Fitting a minibinder to a tetratricopeptide repeat protein

A surface that mixes oily and charged side chains poses a chemical problem: a binder has to cover the hydrophobic patches without stranding nearby charges away from water. The target here, a tetratricopeptide repeat protein from Nitrososphaerota, has such a site, with leucines and valines set among lysines and aspartates.

Target sequence: MTKKSPNSKKDAVYAKDESAYKNDDKKELVRLLSSGSRFYDDGKYPEAISEFDKALAIAPDDPIALSNKAGALIEMSQYEKAVPLLDKALTVDPLMASALYNKAAYLSLMGEINESLSYLERAIKINPDMAKLAKNDKDFLYVRNLPGFSVIVD

The 89-residue starting minibinder: MEEKKIELFKKAREKVKELYKEYGVDPDKMVEFGQSFNFEKDILKLYSPKGIKEIPVPFSDLEEFEKYMKELLKKIKDYLKEVLEELKK

Predicted complex (target, then binder):
Amino acid sequence: MTKKSPNSKKDAVYAKDESAYKNDDKKELVRLLSSGSRFYDDGKYPEAISEFDKALAIAPDDPIALSNKAGALIEMSQYEKAVPLLDKALTVDPLMASALYNKAAYLSLMGEINESLSYLERAIKINPDMAKLAKNDKDFLYVRNLPGFSVIVD
Amino acid sequence: MEEKKIELFKKAREKVKELYKEYGVDPDKMVEFGQSFNFEKDILKLYSPKGIKEIPVPFSDLEEFEKYMKELLKKIKDYLKEVLEELKK
Repeated sequence: MTKKSPNSKKDAVYAKDESAYKNDDKKELVRLLSSGSRFYDDGKYPEAISEFDKALAIAPDDPIALSNKAGALIEMSQYEKAVPLLDKALTVDPLMASALYNKAAYLSLMGEINESLSYLERAIKINPDMAKLAKNDKDFLYVRNLPGFSVIVD
Repeated sequence: MEEKKIELFKKAREKVKELYKEYGVDPDKMVEFGQSFNFEKDILKLYSPKGIKEIPVPFSDLEEFEKYMKELLKKIKDYLKEVLEELKK
């Protein structure tokens, strides 16, 4: 999904009759998420953010849109704008691996080492593929040599 | 979050990923297929090129979630069949 594509995979379950949008809006939301993800993968972060903003206009609490926009903002070093989006996504889905991962990356860059590793460990427990991603992620460069990091990712 | 809950959701995610792969899609590699959890509203969203399907899920009740798992996988399977059939048109 994002360039640091922590693979925002979600586990499954039920529909209540709570649709908040029309059928055409549901299709457009998916198209915007897909388009934004493609821009992100191409390194076109302002374009990705524009698509995710359009998605959020349709579904303001969509955790995929929130987390992906935050990821694009992080790639542009706009962390202060990203953090509220991550926190909102984690309020909706506390087990969202991509949001946990991006929060860990932010905290690493801010020098909040213990909190960063706590979030990273939570992300990896949910999606173990993120351990490999974290090893190669420059946002974790300053924690990479610490025993706490090695325990989590190895 | 409880370690037991995390392990249950991890296992469920793996089963769903296997199901998607049986239908020729891999949500890790296809941006138009995916899912998201809303633990505040007990809703699972399934994303596809045909839109979004919302399924109510007892995330707040671990015992009920565990009992519901087979029914949930069947609902996801049925949805994937429907979407993929429509996309062939």

All structures and outcomes here are computed, so experiments might tell a different story. Each step edits the best design so far and is compared with it. Residues belong to the binder unless marked as the target's.

Is F37K with I52V likely to harm binding? Prediction: Yes, severely. F37, on the first strand, brushes target V92 and D93, while I52, on the third, rests against target K26, L29 and V30. The variant has no reliable bound arrangement. Either swapping a ring for a charge or shortening a hydrophobic contact could be responsible.

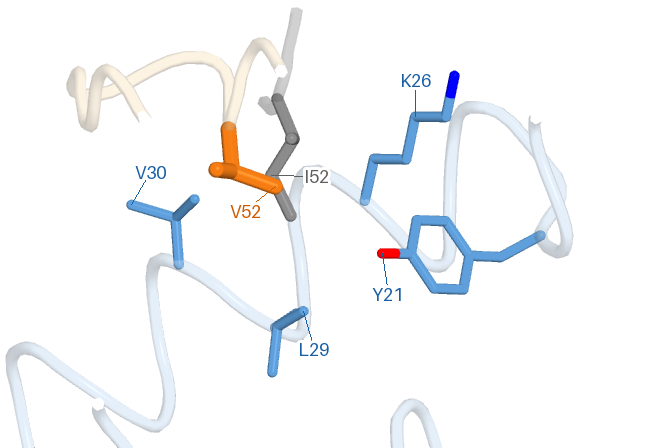
I52V beside target Y21, K26, L29 and V30, with the old side chain gray, the new one orange and target residues blue. Each close-up shows one of several predicted models, with close polar atoms joined by dashes; the discussion ignores those that don't recur across predictions.

Is E32L with F37D harmful or helpful? Prediction: Very harmful, apparently. Loop residue E32 gives up the charge that pairs with target R38, and position 37 brings an acid near target D93, where repulsion is plausible. No convincing complex emerges.

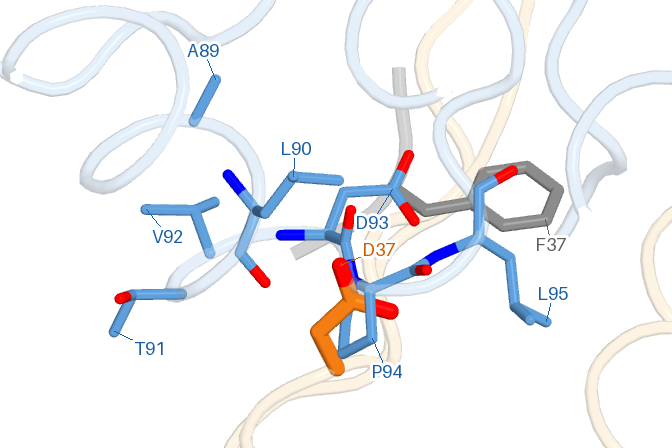
F37D overlaid on the earlier pose, near target V92, D93, P94 and L95.

Does the Q35F and I55P variant gain or lose affinity? Prediction: It loses a great deal. Q35 only grazes target I64, and I55 has no lasting contact, yet the variant cannot be placed with confidence. Both lie in strands, so proline, which lacks a backbone hydrogen-bond donor, may disrupt the sheet, though the bulky F35 could also contribute.

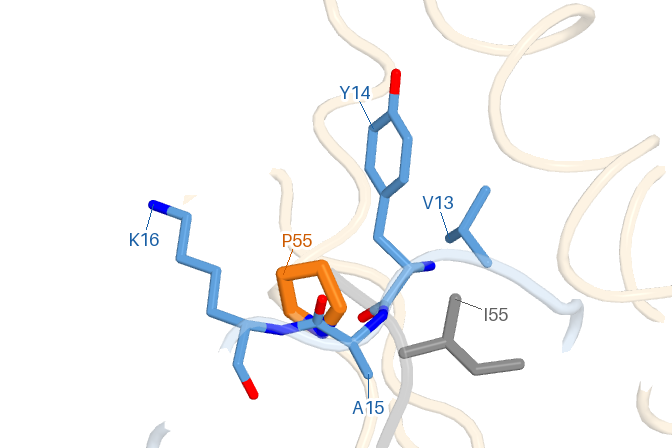
I55P overlaid on the earlier pose, near target V13, Y14, A15 and K16.

Is Y47F with G51A likely to hurt binding? Prediction: Yes, badly. Y47, on the second strand, lies against target V30, L33, D62 and I64 and hydrogen-bonds to that aspartate. Phenylalanine cannot make this bond, and alanine may strain the loop where G51 skims target K26, K27 and V30. Either might explain why no dependable pose remains.

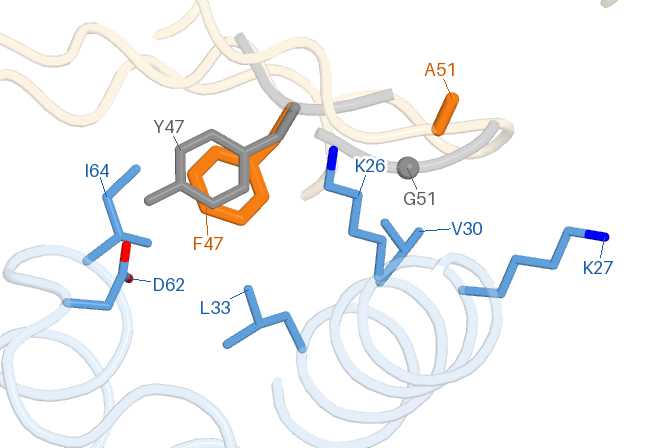
Y47F and G51A with target K26, K27, V30, L33, D62 and I64.

Is E3F with F65W harmful or helpful? Prediction: Neither, apparently. The first helix loses E3's salt bridge to target K125, and position 65, on the second helix, has no steady contact in either form. The binder shifts, gaining a backbone hydrogen bond from F37 to target D93 but losing E32's salt bridge. These changes may cancel, and the starting design stays.

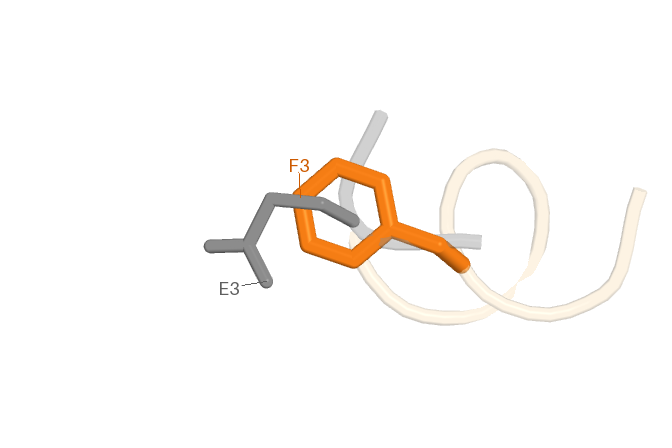
E3F, with the old binder overlaid on the new pose.

Does the K10Y and K50L variant gain or lose affinity? Prediction: It gains affinity. On the first helix, K10 hardly reaches the target, whereas Y10 settles against target L95, K125 and I126. L50 removes a loop charge that sat close to target K27. The pose shifts, and K29 pairs with target D129 as the E3 and E32 salt bridges disappear. Better packing, less repulsion or both may explain the gain, and both edits carry forward.

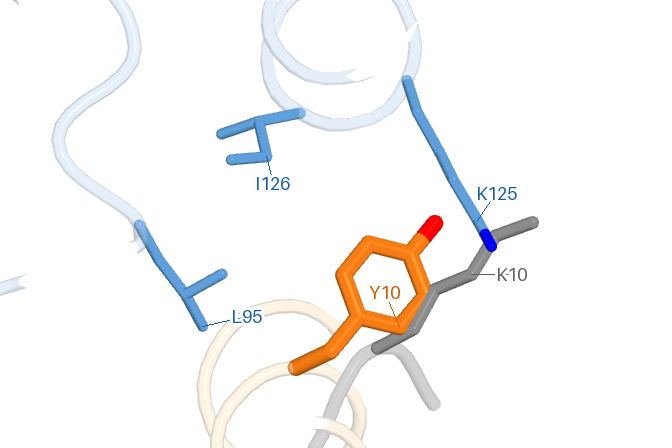
K10Y with target L95, K125 and I126, the old binder overlaid on the new pose.

Is F37R likely to harm binding? Prediction: Yes, greatly. F37 now hydrogen-bonds through its backbone to target D93. Arginine might seem a natural partner for that acid, but this edit alone leaves no credible complex. With lysine and aspartate also appearing in poor variants, the ring probably supports the local structure in a way charged side chains cannot.

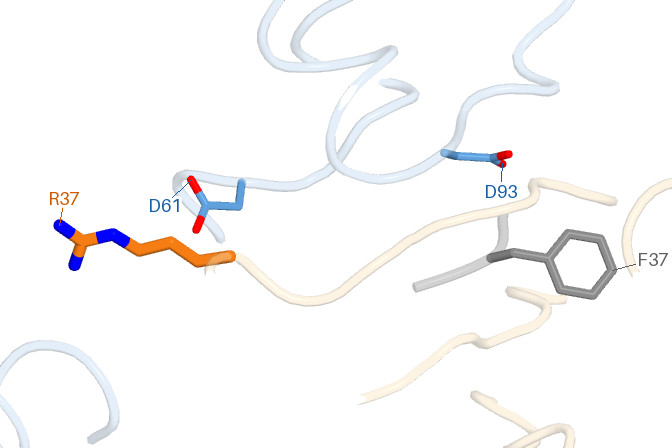
F37R overlaid on the earlier pose, near target D61 and D93.

Is P49Q harmful or helpful? Prediction: Strongly harmful, it seems. P49 makes only glancing contact with target K27 and V30, yet the bound pose becomes uncertain without it. Its rigid ring may shape the loop between Y47 and I52.

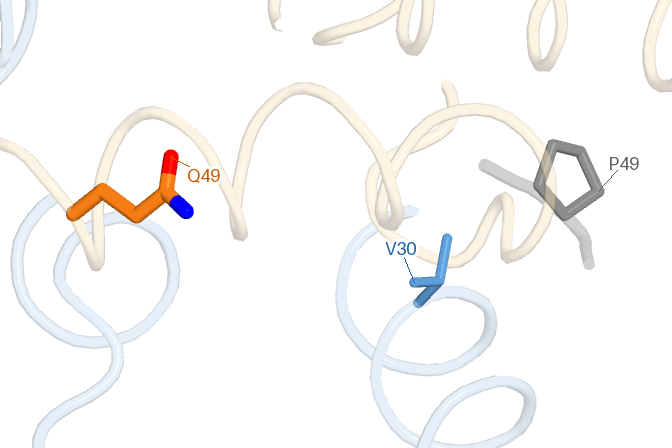
P49Q overlaid on the earlier pose, near target V30.

Does S48V gain or lose affinity? Prediction: It loses affinity. Both side chains just reach target V30, but the binder shifts, taking V31 off target L33 and S36 off target P63. Branched valine may suit this loop less well than small, polar serine.

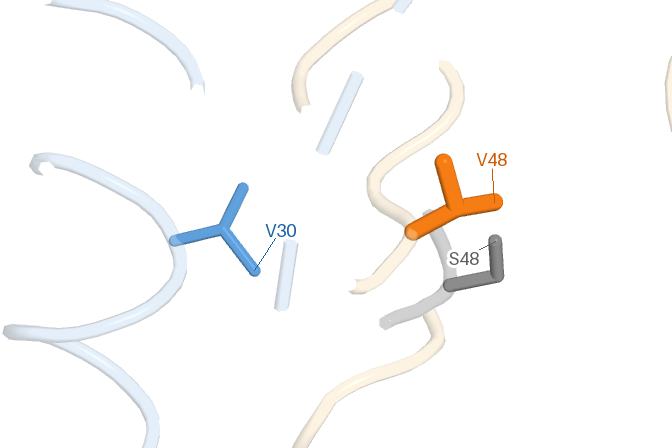
S48V beside target V30.

Is V16I with K45T likely to be harmful? Prediction: No, likely beneficial. Neither position 16, on the first helix, nor 45, on the second strand, holds a steady target contact just before or after this step. Elsewhere, R13 trades target D93 and L95 for target I126, and I52 leaves target L29. The contacts do not clearly explain the gain. Both edits join the best design so far.

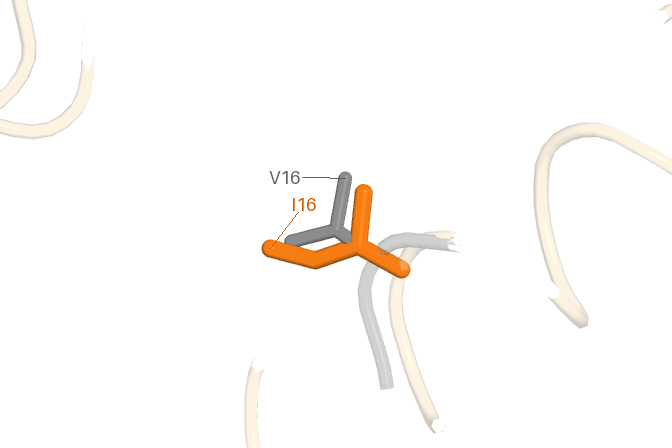
V16I in close-up, with no target residue near enough to draw.

Is F9Y harmful or helpful? Prediction: Harmful, apparently. This first-helix residue goes from brushing target L95 to resting against it, and R13 regains its salt bridge to target D93. Those contacts look favorable, so the cost may lie elsewhere, perhaps in burying the new hydroxyl.

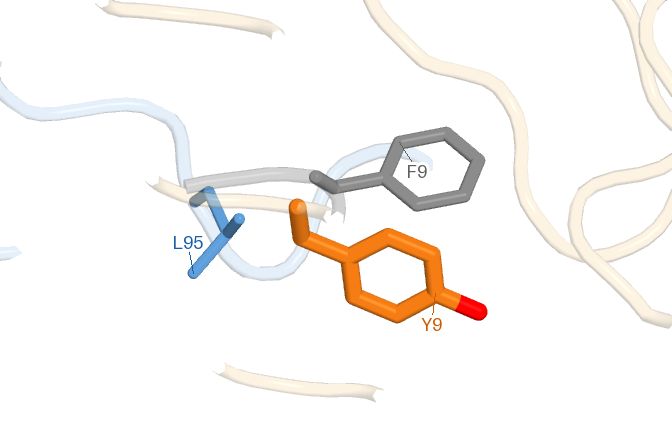
F9Y beside target L95.

Does the S36Q and Y47V variant gain or lose affinity? Prediction: It loses heavily. Valine has neither tyrosine's reach across target V30, L33 and I64 nor its hydroxyl for target D62. Glutamine may also crowd the spot where S36, on the first strand, skims target P63, D93 and M96. The variant finds no trustworthy pose.

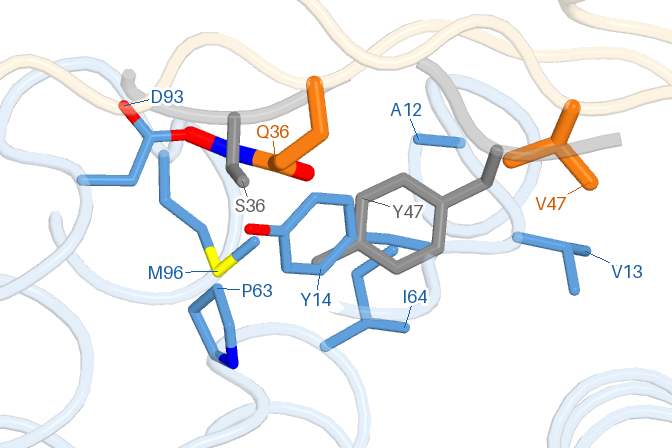
Y47V and S36Q with target residues including Y14, P63, I64, D93 and M96.

Is E14K with E32S likely to harm binding? Prediction: No, likely neutral. S32 turns a faint contact with target S34 into a hydrogen bond, while position 14, on the first helix, loses its light touch on target K125 and I126. The pose shifts and D28 leaves target N127, so gains and losses may balance. Neither edit is kept.

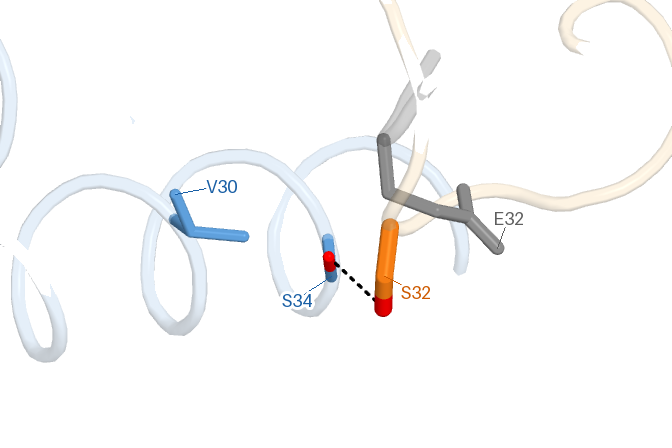
E32S beside target V30 and S34.

Is Q35M harmful or helpful? Prediction: Helpful, apparently. Like glutamine, methionine only grazes target I64 and M96, though its nonpolar chain may suit those neighbors better. The benefit could also be indirect: R13 gains a hydrogen bond to the backbone of target I126, F39 meets target D93, and I52 returns to target L29. The edit carries forward.

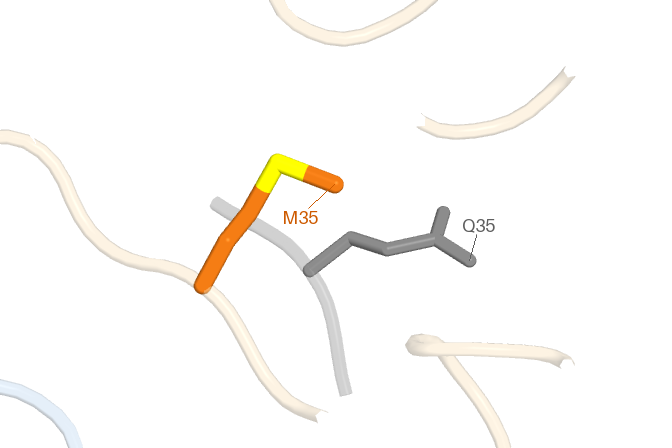
Q35M in close-up, with no target residue near enough to draw.

Does the I6V and E32R variant gain or lose affinity? Prediction: Neither; affinity is about unchanged. On the first helix, V6 covers target P94 as I6 does, and R32 stays at the fringe near target S34. New hydrogen bonds from I52 to target K26 and from E54 to target S19 bring no net gain, and the edits are dropped.

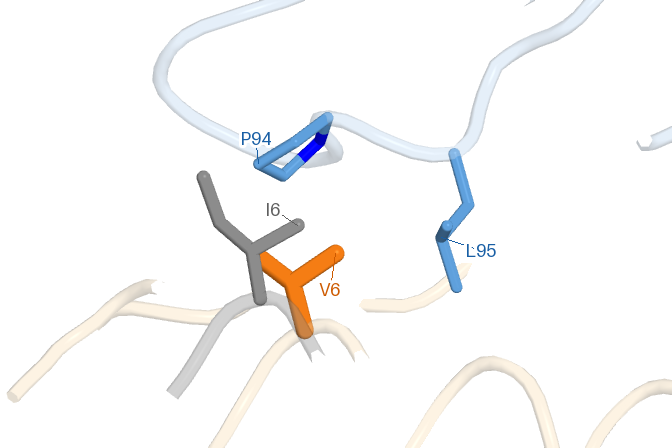
I6V beside target P94 and L95.

Is E40F likely to hurt binding? Prediction: Yes, likely harmful. Loop residue E40 has no stable partner on the target. Phenylalanine reaches target T91, but I52 slips off target L29. The new contact may not repay that loss, or the cost of a partly exposed ring.

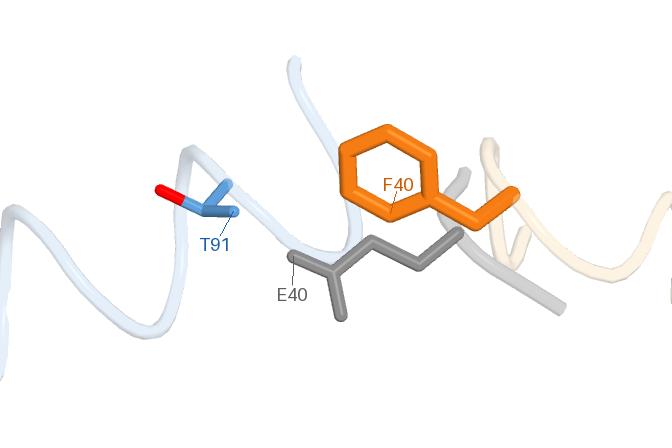
E40F beside target T91.

Is D28Y with P58V harmful or helpful? Prediction: Harmful, it appears. Both sit in loops. Y28 keeps the contact with target N127 and adds target I126, while V58 loses proline's slight contact with target V13. R13 lets go of target I126, and I6 of target P94. Tyrosine may displace R13, or losing proline may loosen its loop.

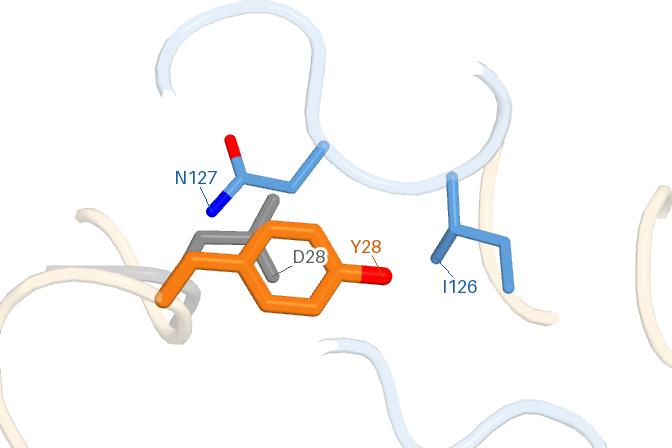
D28Y beside target I126 and N127.

The best design overall carries K10Y, V16I, Q35M, K45T and K50L, and is predicted to bind far better than the start.

Its sequence: MEEKKIELFYKAREKIKELYKEYGVDPDKMVEFGMSFNFEKDILTLYSPLGIKEIPVPFSDLEEFEKYMKELLKKIKDYLKEVLEELKK

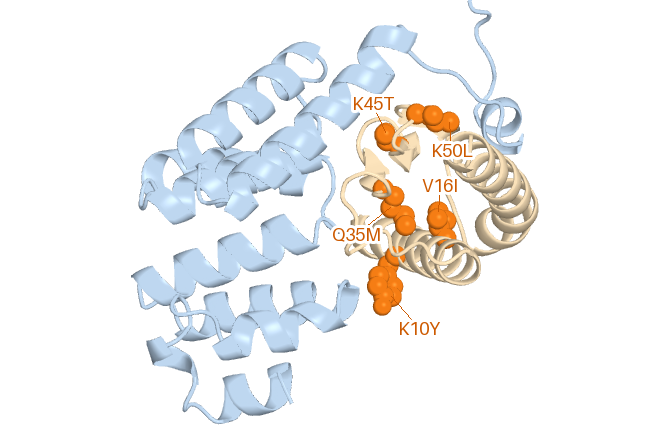
The final complex, with the target pale blue, the binder pale orange and side chains that differ from the start as orange spheres.

The predictions favor a binder that covers two hydrophobic regions of this target. On one, Y47 spans target V30, L33 and I64 and hydrogen-bonds to target D62, while the aliphatic I52 meets target Y21, K26 and L29. On the other, the aromatic F39 lies along target V92 to L95, Y10 covers target L95, K125 and I126, and isoleucine or valine at position 6 meets target P94. Polar links surround them: R13 bonds to the backbone of target I126, and K29, K53 and E64 pair with target D129, D17 and K10, respectively.

The predictions also favor several residues with little side-chain contact: phenylalanine at 9 and 37, methionine at 35, serine at 48 and proline at 49. An uncharged residue at 50, near target K27, may help too. They argue against charge at 37, against disturbing Y47 and the loop after it, and against adding an aromatic ring at the edge merely because it makes another contact.